The target is an S-adenosylmethionine decarboxylase from a viral metagenome: MSVGKHIILDLYDVNNEILQSINTSTLYIFNDFIDHILKTANIHLLSKNIHFFDFNHENKKIDGAFTALYLLSESHLSIHTWPEKRYIAIDIFTCGNCNVEYIAQRFIDYFEPKNKKLTLLERGKYPK

The starting design is an 83-residue minibinder: QVSEEEDEQYEKLFILVSKLAGLQKRYEKASEDDEDNEEAEEIRERFQEVLREALEILEYFEENGTSDSVYFYKSLVKKFKNQ

The two are predicted to dock like this:
């Protein structure tokens, strides 16, 4: 029996209208989305830490570049974005009874990627 | 208790409002650059399409008499409509 499920979700060719709408002045919209999907999944958010980058690796000003960590009651959620690549990396680790697939699908619907890679791992199984 | 249809409409509304906020910011930036007024016009047209869809979702909620959180987005979309 596993302790939990871990989804590694890679979103490619995301909708930058949405991704680049996420910055310090508009973060409240994204926070409402996160609060909604966690509440619907019956997952309690304990704390969050979100850091926005003002410039990309070429020192060009950029919106939607951020790193976010969400501490959940039995799990965690992390989001890392590269708007210059139209790419988002998401880690979703929840208890084994939580619907991690629901949360992954909500991010897919939200960011509208043209392609994705989803890897599901079981955690806490004793190795053979 | 909300229905599956209501949940779907909430999710659509969050997405559409996020698009409106992003398009508004892009329009403001593009209209500061006089070199490409064509870009600003394309952003304006996309904005109107998204606004229409958002107003349809808000009409659904008005007809179904639902939830406190919609009030905030109703006032935000109304602000966009008056521009």
């Amino acid at each position: 029996m596993s302790v939990g499920k871990h989804i590694i979700l890679d979103l490619y060719d995301v909708n930058n209208e949405i991704l680049q709408s996420i910055n310090t002045s508009t973060l409240y919209i994204f926070n409402d989305f996160i609060d909604h999907i966690l509440k619907t999944a019956n997952i309690h958010l304990l704390s969050k830490n979100i850091h926005f980058f003002d410039f990309n690796h070429e020192n060009k000003k950029i919106d939607g570049a951020f790193t976010a960590l969400y501490l959940l009651s039995e799990s965690h959620l992390s989001i890392h974005t590269w708007p210059e690549k139209r790419y988002i990396a998401i880690d979703i680790f929840t208890c084994g009874n939580c619907n991690v697939e629901y949360i992954a699908q909500r991010f897919i619907d939200y960011f509208e990627p043209k392609n994705k890679k989803l890897t599901l791992l079981e955690r806490g199984k004793y190795p053979k | 208790q909300v229905s599956e249809e209501e949940d779907e409409q909430y999710e659509k509304l969050f997405i559409l409002v996020s698009k409106l906020a992003g398009l508004q910011k892009r329009y403001e930036k593009a209209s500061e650059d006089d070199e490409d007024n064509e870009e600003a016009e394309e952003i304006r047209e996309r904005f109107q399409e998204v606004l229409r869809e958002a107003l349809e979702i808000l009409e659904y909620f008005e007809e179904n008499g639902t939830s406190d959180s919609v009030y905030f987005y109703k006032s935000l979309v109304k602000k966009f409509k008056n521009q």

The site is mostly helical, with the target's Ile18, Tyr28, Ile29, Phe33, His36 and Tyr110 offering surfaces for packing among its charged Glu17, Asp32, Asp63, Arg106, Asp109 and Glu112. The binder meets it mainly through helix 1, assisted by Arg46 in helix 2 and by Phe72 and Tyr73 in helix 3.

All structures and binding effects here come from computation, not measurement. Each variant is made from, and compared with, the parent, meaning the best design so far.

If the binder receives E11V, it is predicted to bind the target far more strongly. In helix 1, Glu11 forms a salt bridge with the target's Arg106 but also lies near the like-charged Asp109. Valine packs against the target's Phe33 and Arg106, while the binder's Asp7 picks up a salt bridge to Arg106 and a hydrogen bond to target Tyr102. The gain probably comes from trading repulsion for nonpolar packing while the arginine keeps a partner. This variant becomes the parent.

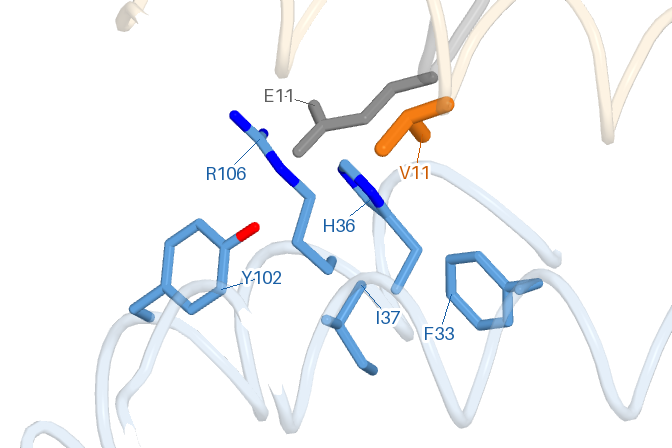
E11V near target Phe33, Tyr102 and Arg106, with the old side chain gray, the new one orange and target residues blue. Dashes in these pictures mark polar contacts in a single prediction; some don't hold up in repeat predictions, and the text doesn't count them.

Computationally, the binder carrying K25H binds comparably to the parent. Lys25 in helix 1 pairs with Asp63 in a target loop, which the shorter, mostly neutral histidine only grazes. That salt bridge appears dispensable, and the parent stays.

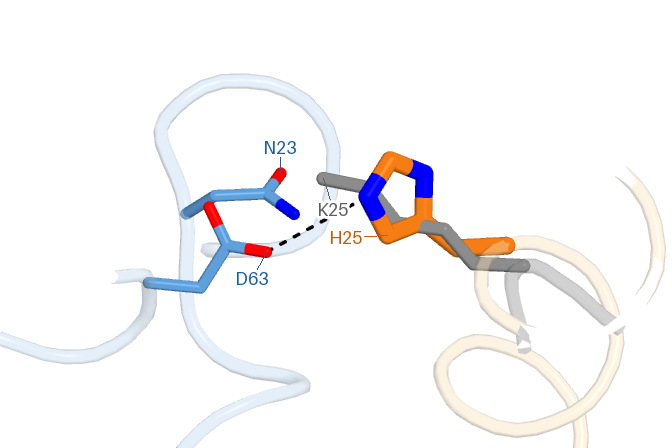
K25H beside target Asn23 and Asp63.

If the binder undergoes F72Q, its complex is expected to form about as readily. Helix 3 gives up ring packing against the target's Tyr28 and gains a hydrogen bond to its Asp32. The two may be of similar value, and the replacement is not kept.

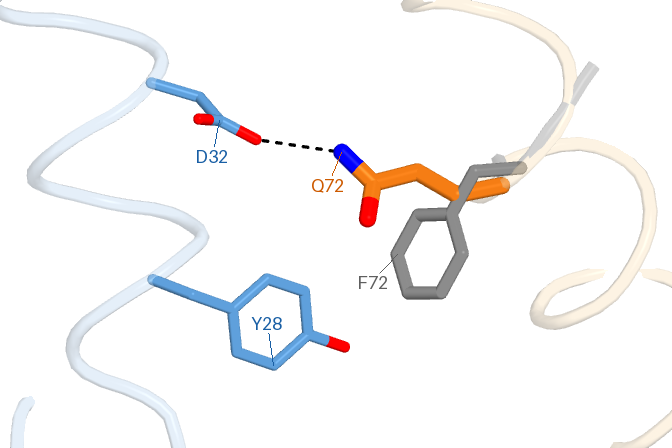
F72Q with target Tyr28 and Asp32.

Of the parent and the I15F variant, the better predicted binder is neither. Ile15 in helix 1 rests on the target's Tyr110, and phenylalanine also reaches its Ile18 and Glu112. However, binder Lys19 switches its salt bridge from target Glu112 to Glu17, and binder Leu23 leaves Glu17. These changes may cancel out, and Ile15 stays.

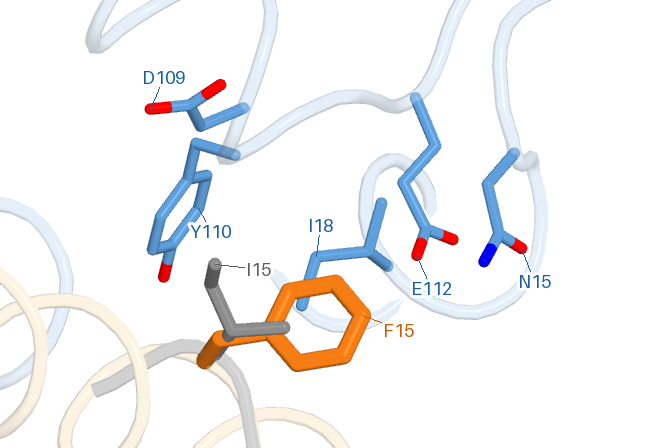
I15F among target Ile18, Tyr110 and Glu112.

With Q1L, K19N, R46H and Y73L, the modelled association deteriorates sharply. Position 1 has no lasting contact either way, but the other replacements remove the salt bridges from Lys19 to target Glu112 and from Arg46 to target Glu17, plus the hydrogen bond from Tyr73 to target Asp32. New packing by helix 3 apparently cannot compensate. No single replacement can be blamed, and all are dropped.

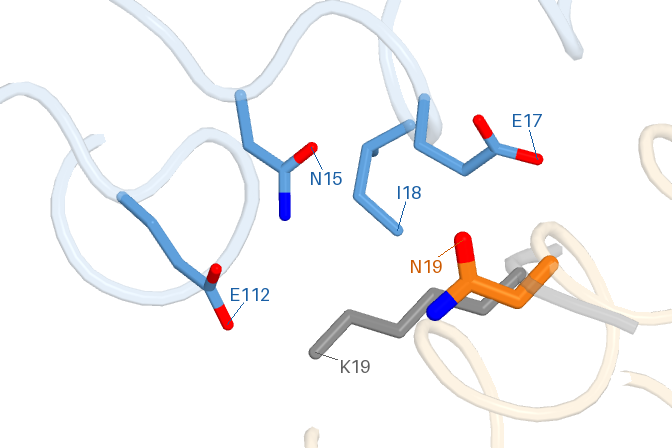
K19N near target Glu17, Ile18 and Glu112.

If the binder receives V2E, it is predicted to bind about as strongly. Val2, in a loop at the start of the chain, only brushes the target's His36 and Thr40, and glutamate finds no stable partner. Little seems to be at stake here, and the parent is retained.

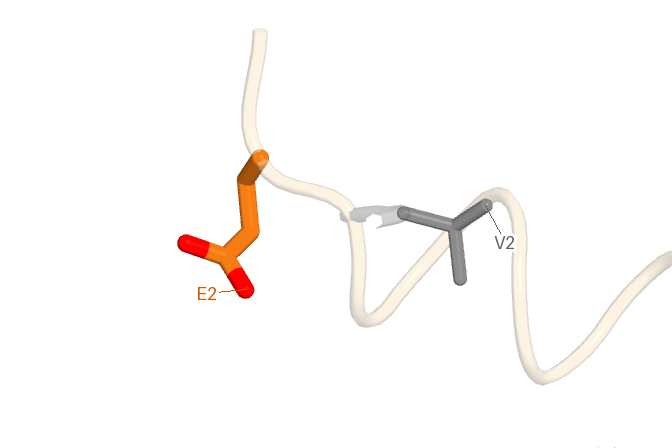
V2E, with the old binder laid onto the new pose and no target residue near enough to draw.

Computationally, the binder carrying D7Y compares very unfavorably with the parent. Asp7 in helix 1 hydrogen-bonds to the target's His36 and Tyr102 and pairs with its Arg106. The variant cannot be placed reliably on the target, so its contacts are unknown, but a bulky neutral ring is probably a poor substitute for a compact carboxylate in this network. Asp7 stays.

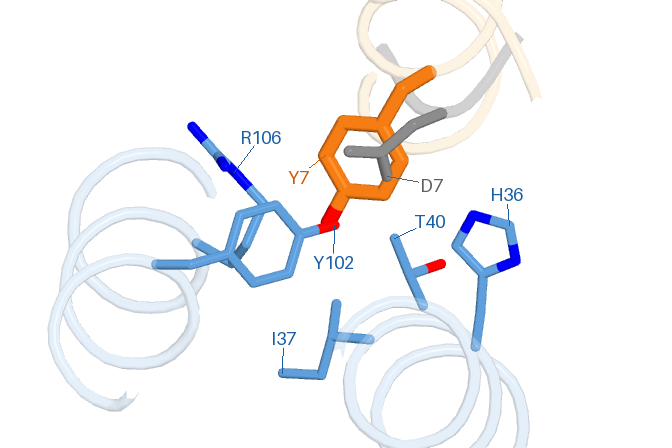
D7Y beside target His36, Tyr102 and Arg106.

If the binder undergoes D7G, E8D, K19Y and Y73M, its complex is expected to form far less readily. No dependable pose emerges. Glycine cannot supply the side-chain bonds of Asp7 and may loosen helix 1, while Lys19 and Tyr73, the partners of target Glu112 and Asp32, are also gone. Losing Asp7 is a plausible cause, given D7Y, but is not isolated here. The variant is discarded.

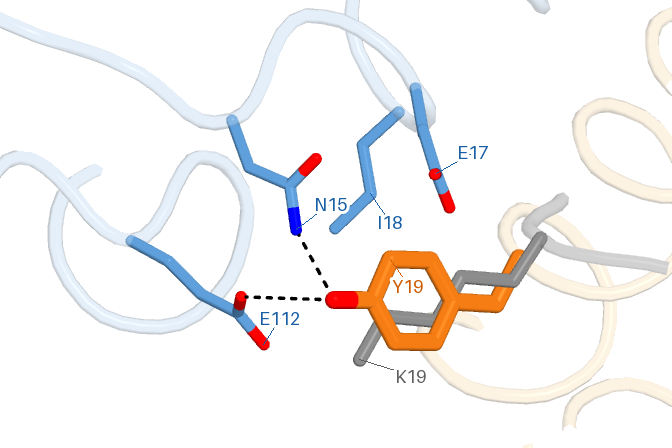
K19Y with target Glu17, Ile18 and Glu112.

Of the parent and the variant with S18Y, K25N, F72I and Y73H, the better predicted binder is the parent, by far. The binder's Ser18 hydrogen-bonds to the target's Ser21, and the variant's placement is too uncertain to give new contacts. Positions 25 and 72 tolerate other single replacements, so crowding by tyrosine at position 18 is a reasonable but unproven suspect. The parent stays.

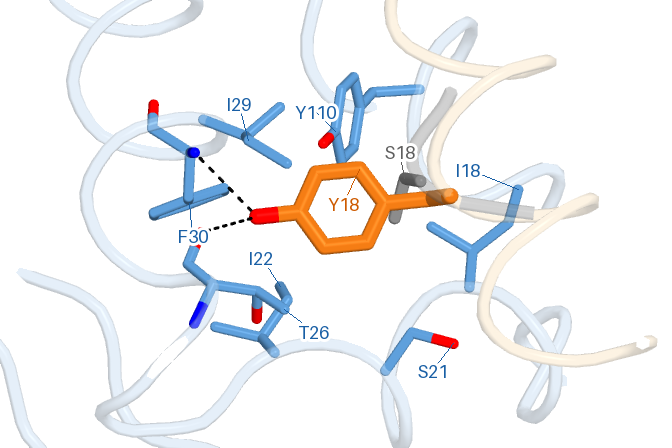
S18Y among target Ile18, Ser21, Ile29 and Tyr110.

With Y10H, K19F, L23K and R26H, the modelled association deteriorates. Binder His10 still lies against target His36, but Phe19 cannot form the salt bridge to target Glu112, and Lys23 and His26 largely let go of target Glu17. The link from binder Lys25 to target Asp63 also disappears. Poorer charge pairing along helix 1 may explain the decline, and none of these replacements is kept.

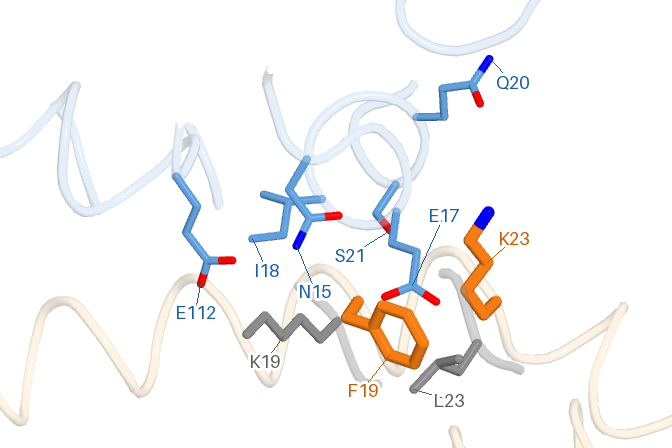
K19F and L23K near target Glu17, Gln20 and Glu112.

If the binder receives A21V, it is predicted to bind more strongly. Ala21 in helix 1 hardly reaches the target's Thr26, whereas valine packs against both that residue and the target's Ser21. The binder's Ser18 meanwhile moves its hydrogen bond from target Ser21 to Tyr110. The added methyl groups probably fill spare room at the interface. This variant, which also carries E11V, becomes the parent.

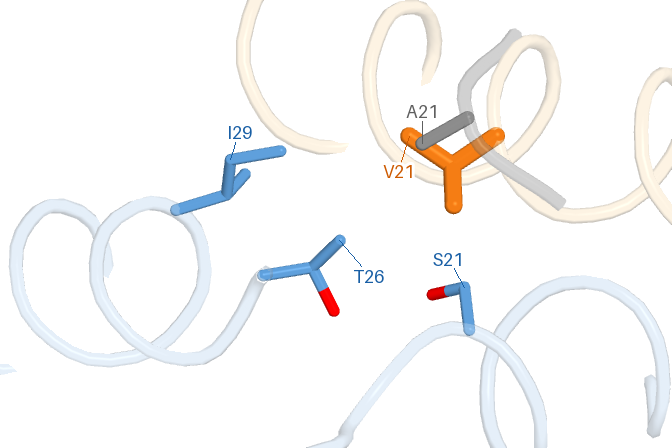
A21V beside target Ser21, Thr26 and Ile29.

Computationally, the binder carrying F72K binds comparably to the new parent. Lysine preserves the packing against target Tyr28 and adds a salt bridge to target Asp32. The cost of drawing water away from those charges may offset their attraction. As with F72Q, the position seems tolerant, and Phe72 stays.

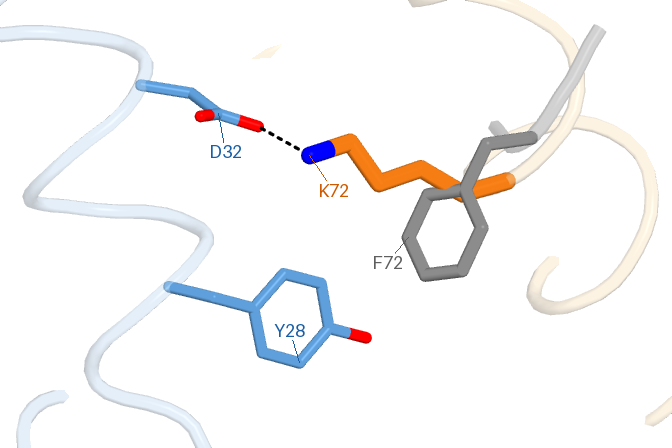
F72K with target Tyr28 and Asp32.

If the binder undergoes V2T, E8Q, Y10Q and G22K, its complex is expected to form far less readily. Gly22 in helix 1 scarcely meets the target, while lysine engages the target's Gln20, Ser21 and Asp63. Yet the pose shifts, with binder Val11 losing its packing against target Arg106 and binder Ser18 its hydrogen bond to target Tyr110. The long side chain may gain local contacts at the expense of overall fit, although the other replacements could contribute. The parent is retained.

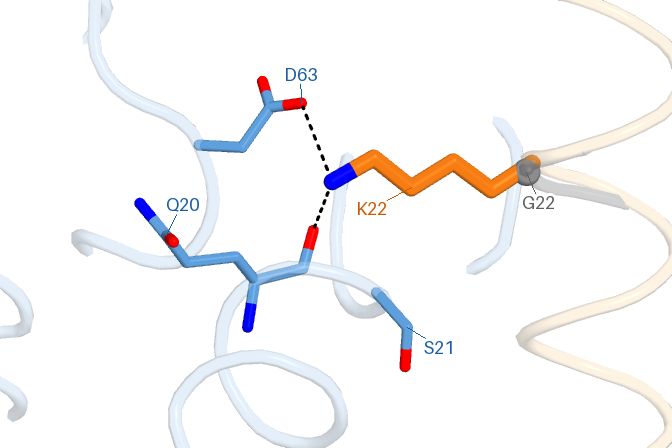
G22K near target Gln20, Ser21 and Asp63, with the old binder laid onto the new pose.

Between the parent and the variant with Q1E, E8K, K25M and Y73H, the prediction favors neither. Positions 1 and 8 lose only glancing contacts. Met25 packs against the target's Gln20 and Asp63 where lysine makes polar bonds, and His73 stays against target Asp32 without tyrosine's hydrogen bond. Packing may be enough at both places. The parent is unchanged.

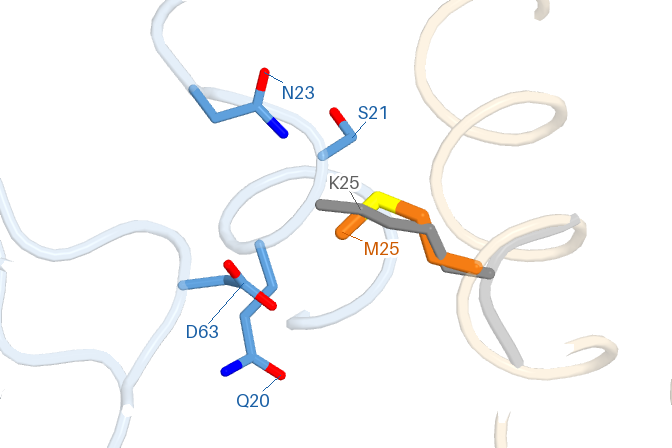
K25M beside target Gln20 and Asp63.

With E8R, the modelled association seems to hold. Glu8 in helix 1 only skims the target's Arg106, and arginine makes no persistent contact. Even a charge reversal matters little, presumably because the side chain is so loosely engaged. It is not carried forward.

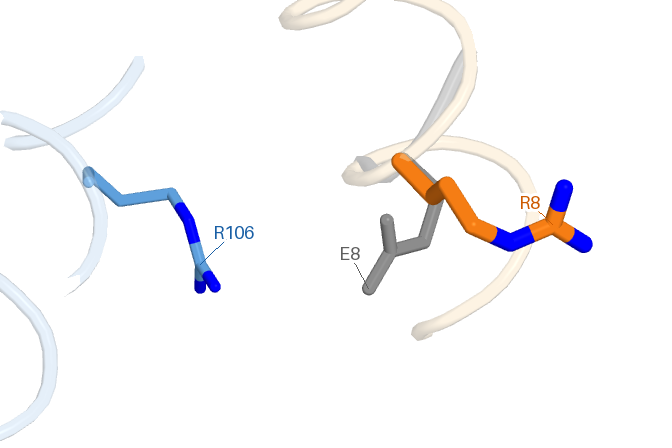
E8R with target Arg106.

If the binder receives R26Y, it is predicted to bind about as strongly. Tyrosine at this helix 1 position keeps the packing against target Glu17 and exchanges arginine's salt bridge there for a hydrogen bond to target Gln20. The trade appears even, and Arg26 stays.

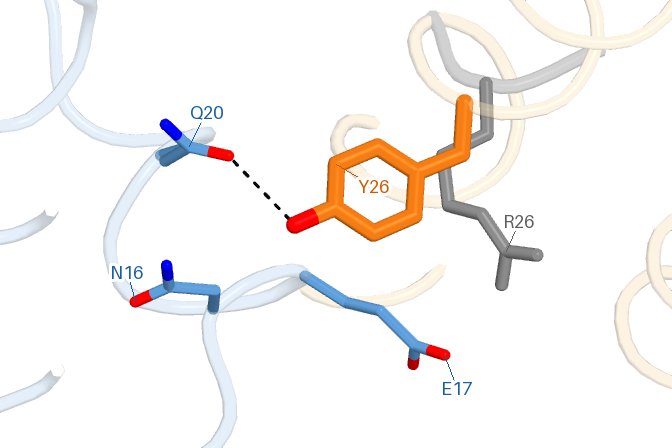
R26Y near target Glu17 and Gln20.

Computationally, the binder carrying E8D, I15T, S18A and S69V compares favorably with the parent. Asp8 forms a salt bridge with target Arg106, and binder Val11 regains packing against target Phe33. The binder's Ala18 stays against the target's Ile18 but lacks serine's hydrogen bond to Tyr110. Thr15 has only light contact where isoleucine packs against target Asp109 and Tyr110, and position 69 in helix 3 remains unengaged. The new charge pair, a closer fit or alanine's preference for helices could each help, but their shares cannot be separated. This variant becomes the parent.

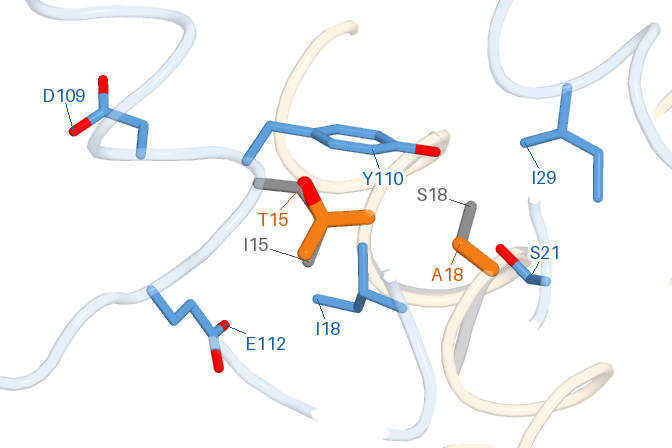
S18A and I15T among target Ile18, Ser21, Asp109 and Tyr110.

If the binder undergoes Y10I, V11I, R26K and R46G, its complex is expected to form less readily. Ile10 still meets target His36, Ile11 adds that residue to valine's partners, and Lys26 keeps the salt bridge to target Glu17 without arginine's packing. Gly46 loses its own bridge to Glu17 and may destabilize helix 2. A looser hold on that glutamate is one possible cause, and the variant is set aside.

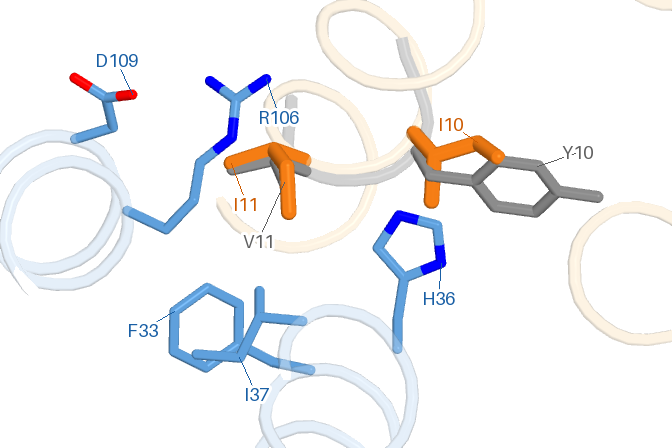
V11I and Y10I beside target Phe33, His36 and Arg106.

The best design overall carries E8D, E11V, I15T, S18A, A21V and S69V. Its interface is modelled with confidence, and it is predicted to bind far better than the starting design.

Its sequence is: QVSEEEDDQYVKLFTLVAKLVGLQKRYEKASEDDEDNEEAEEIRERFQEVLREALEILEYFEENGTSDVVYFYKSLVKKFKNQ

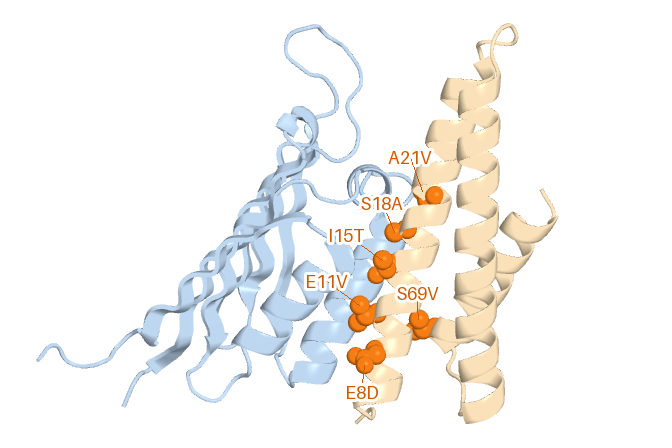
The whole final complex, with the target pale blue, the binder pale orange and side chains that differ from the start as orange spheres.

For this target, the predictions favor a helix with a compact nonpolar face and charged residues toward either end. The clearest evidence supports valine at binder position 11, against target Phe33 and Arg106, and at position 21, against target Ser21 and Thr26. The binder's Tyr10, Phe14, Val17 and a small residue at 18 complete that face, although positions 14 and 17 are untested. At one end, the predictions favor the binder's Asp7 facing target His36, Tyr102 and Arg106, perhaps helped by binder Asp8. At the other, they favor keeping binder Lys19 and Arg46 opposite target Glu112 and Glu17, on evidence from combined replacements only. Binder positions 15, 25, 26, 72 and 73 accept more than one kind of side chain.

The predictions argue against glutamate at binder position 11, near the target's Asp109, and against giving up Asp7. Less certainly, they also disfavor bulky residues at binder positions 18 and 22, replacing Tyr10, and removing several salt bridges at once.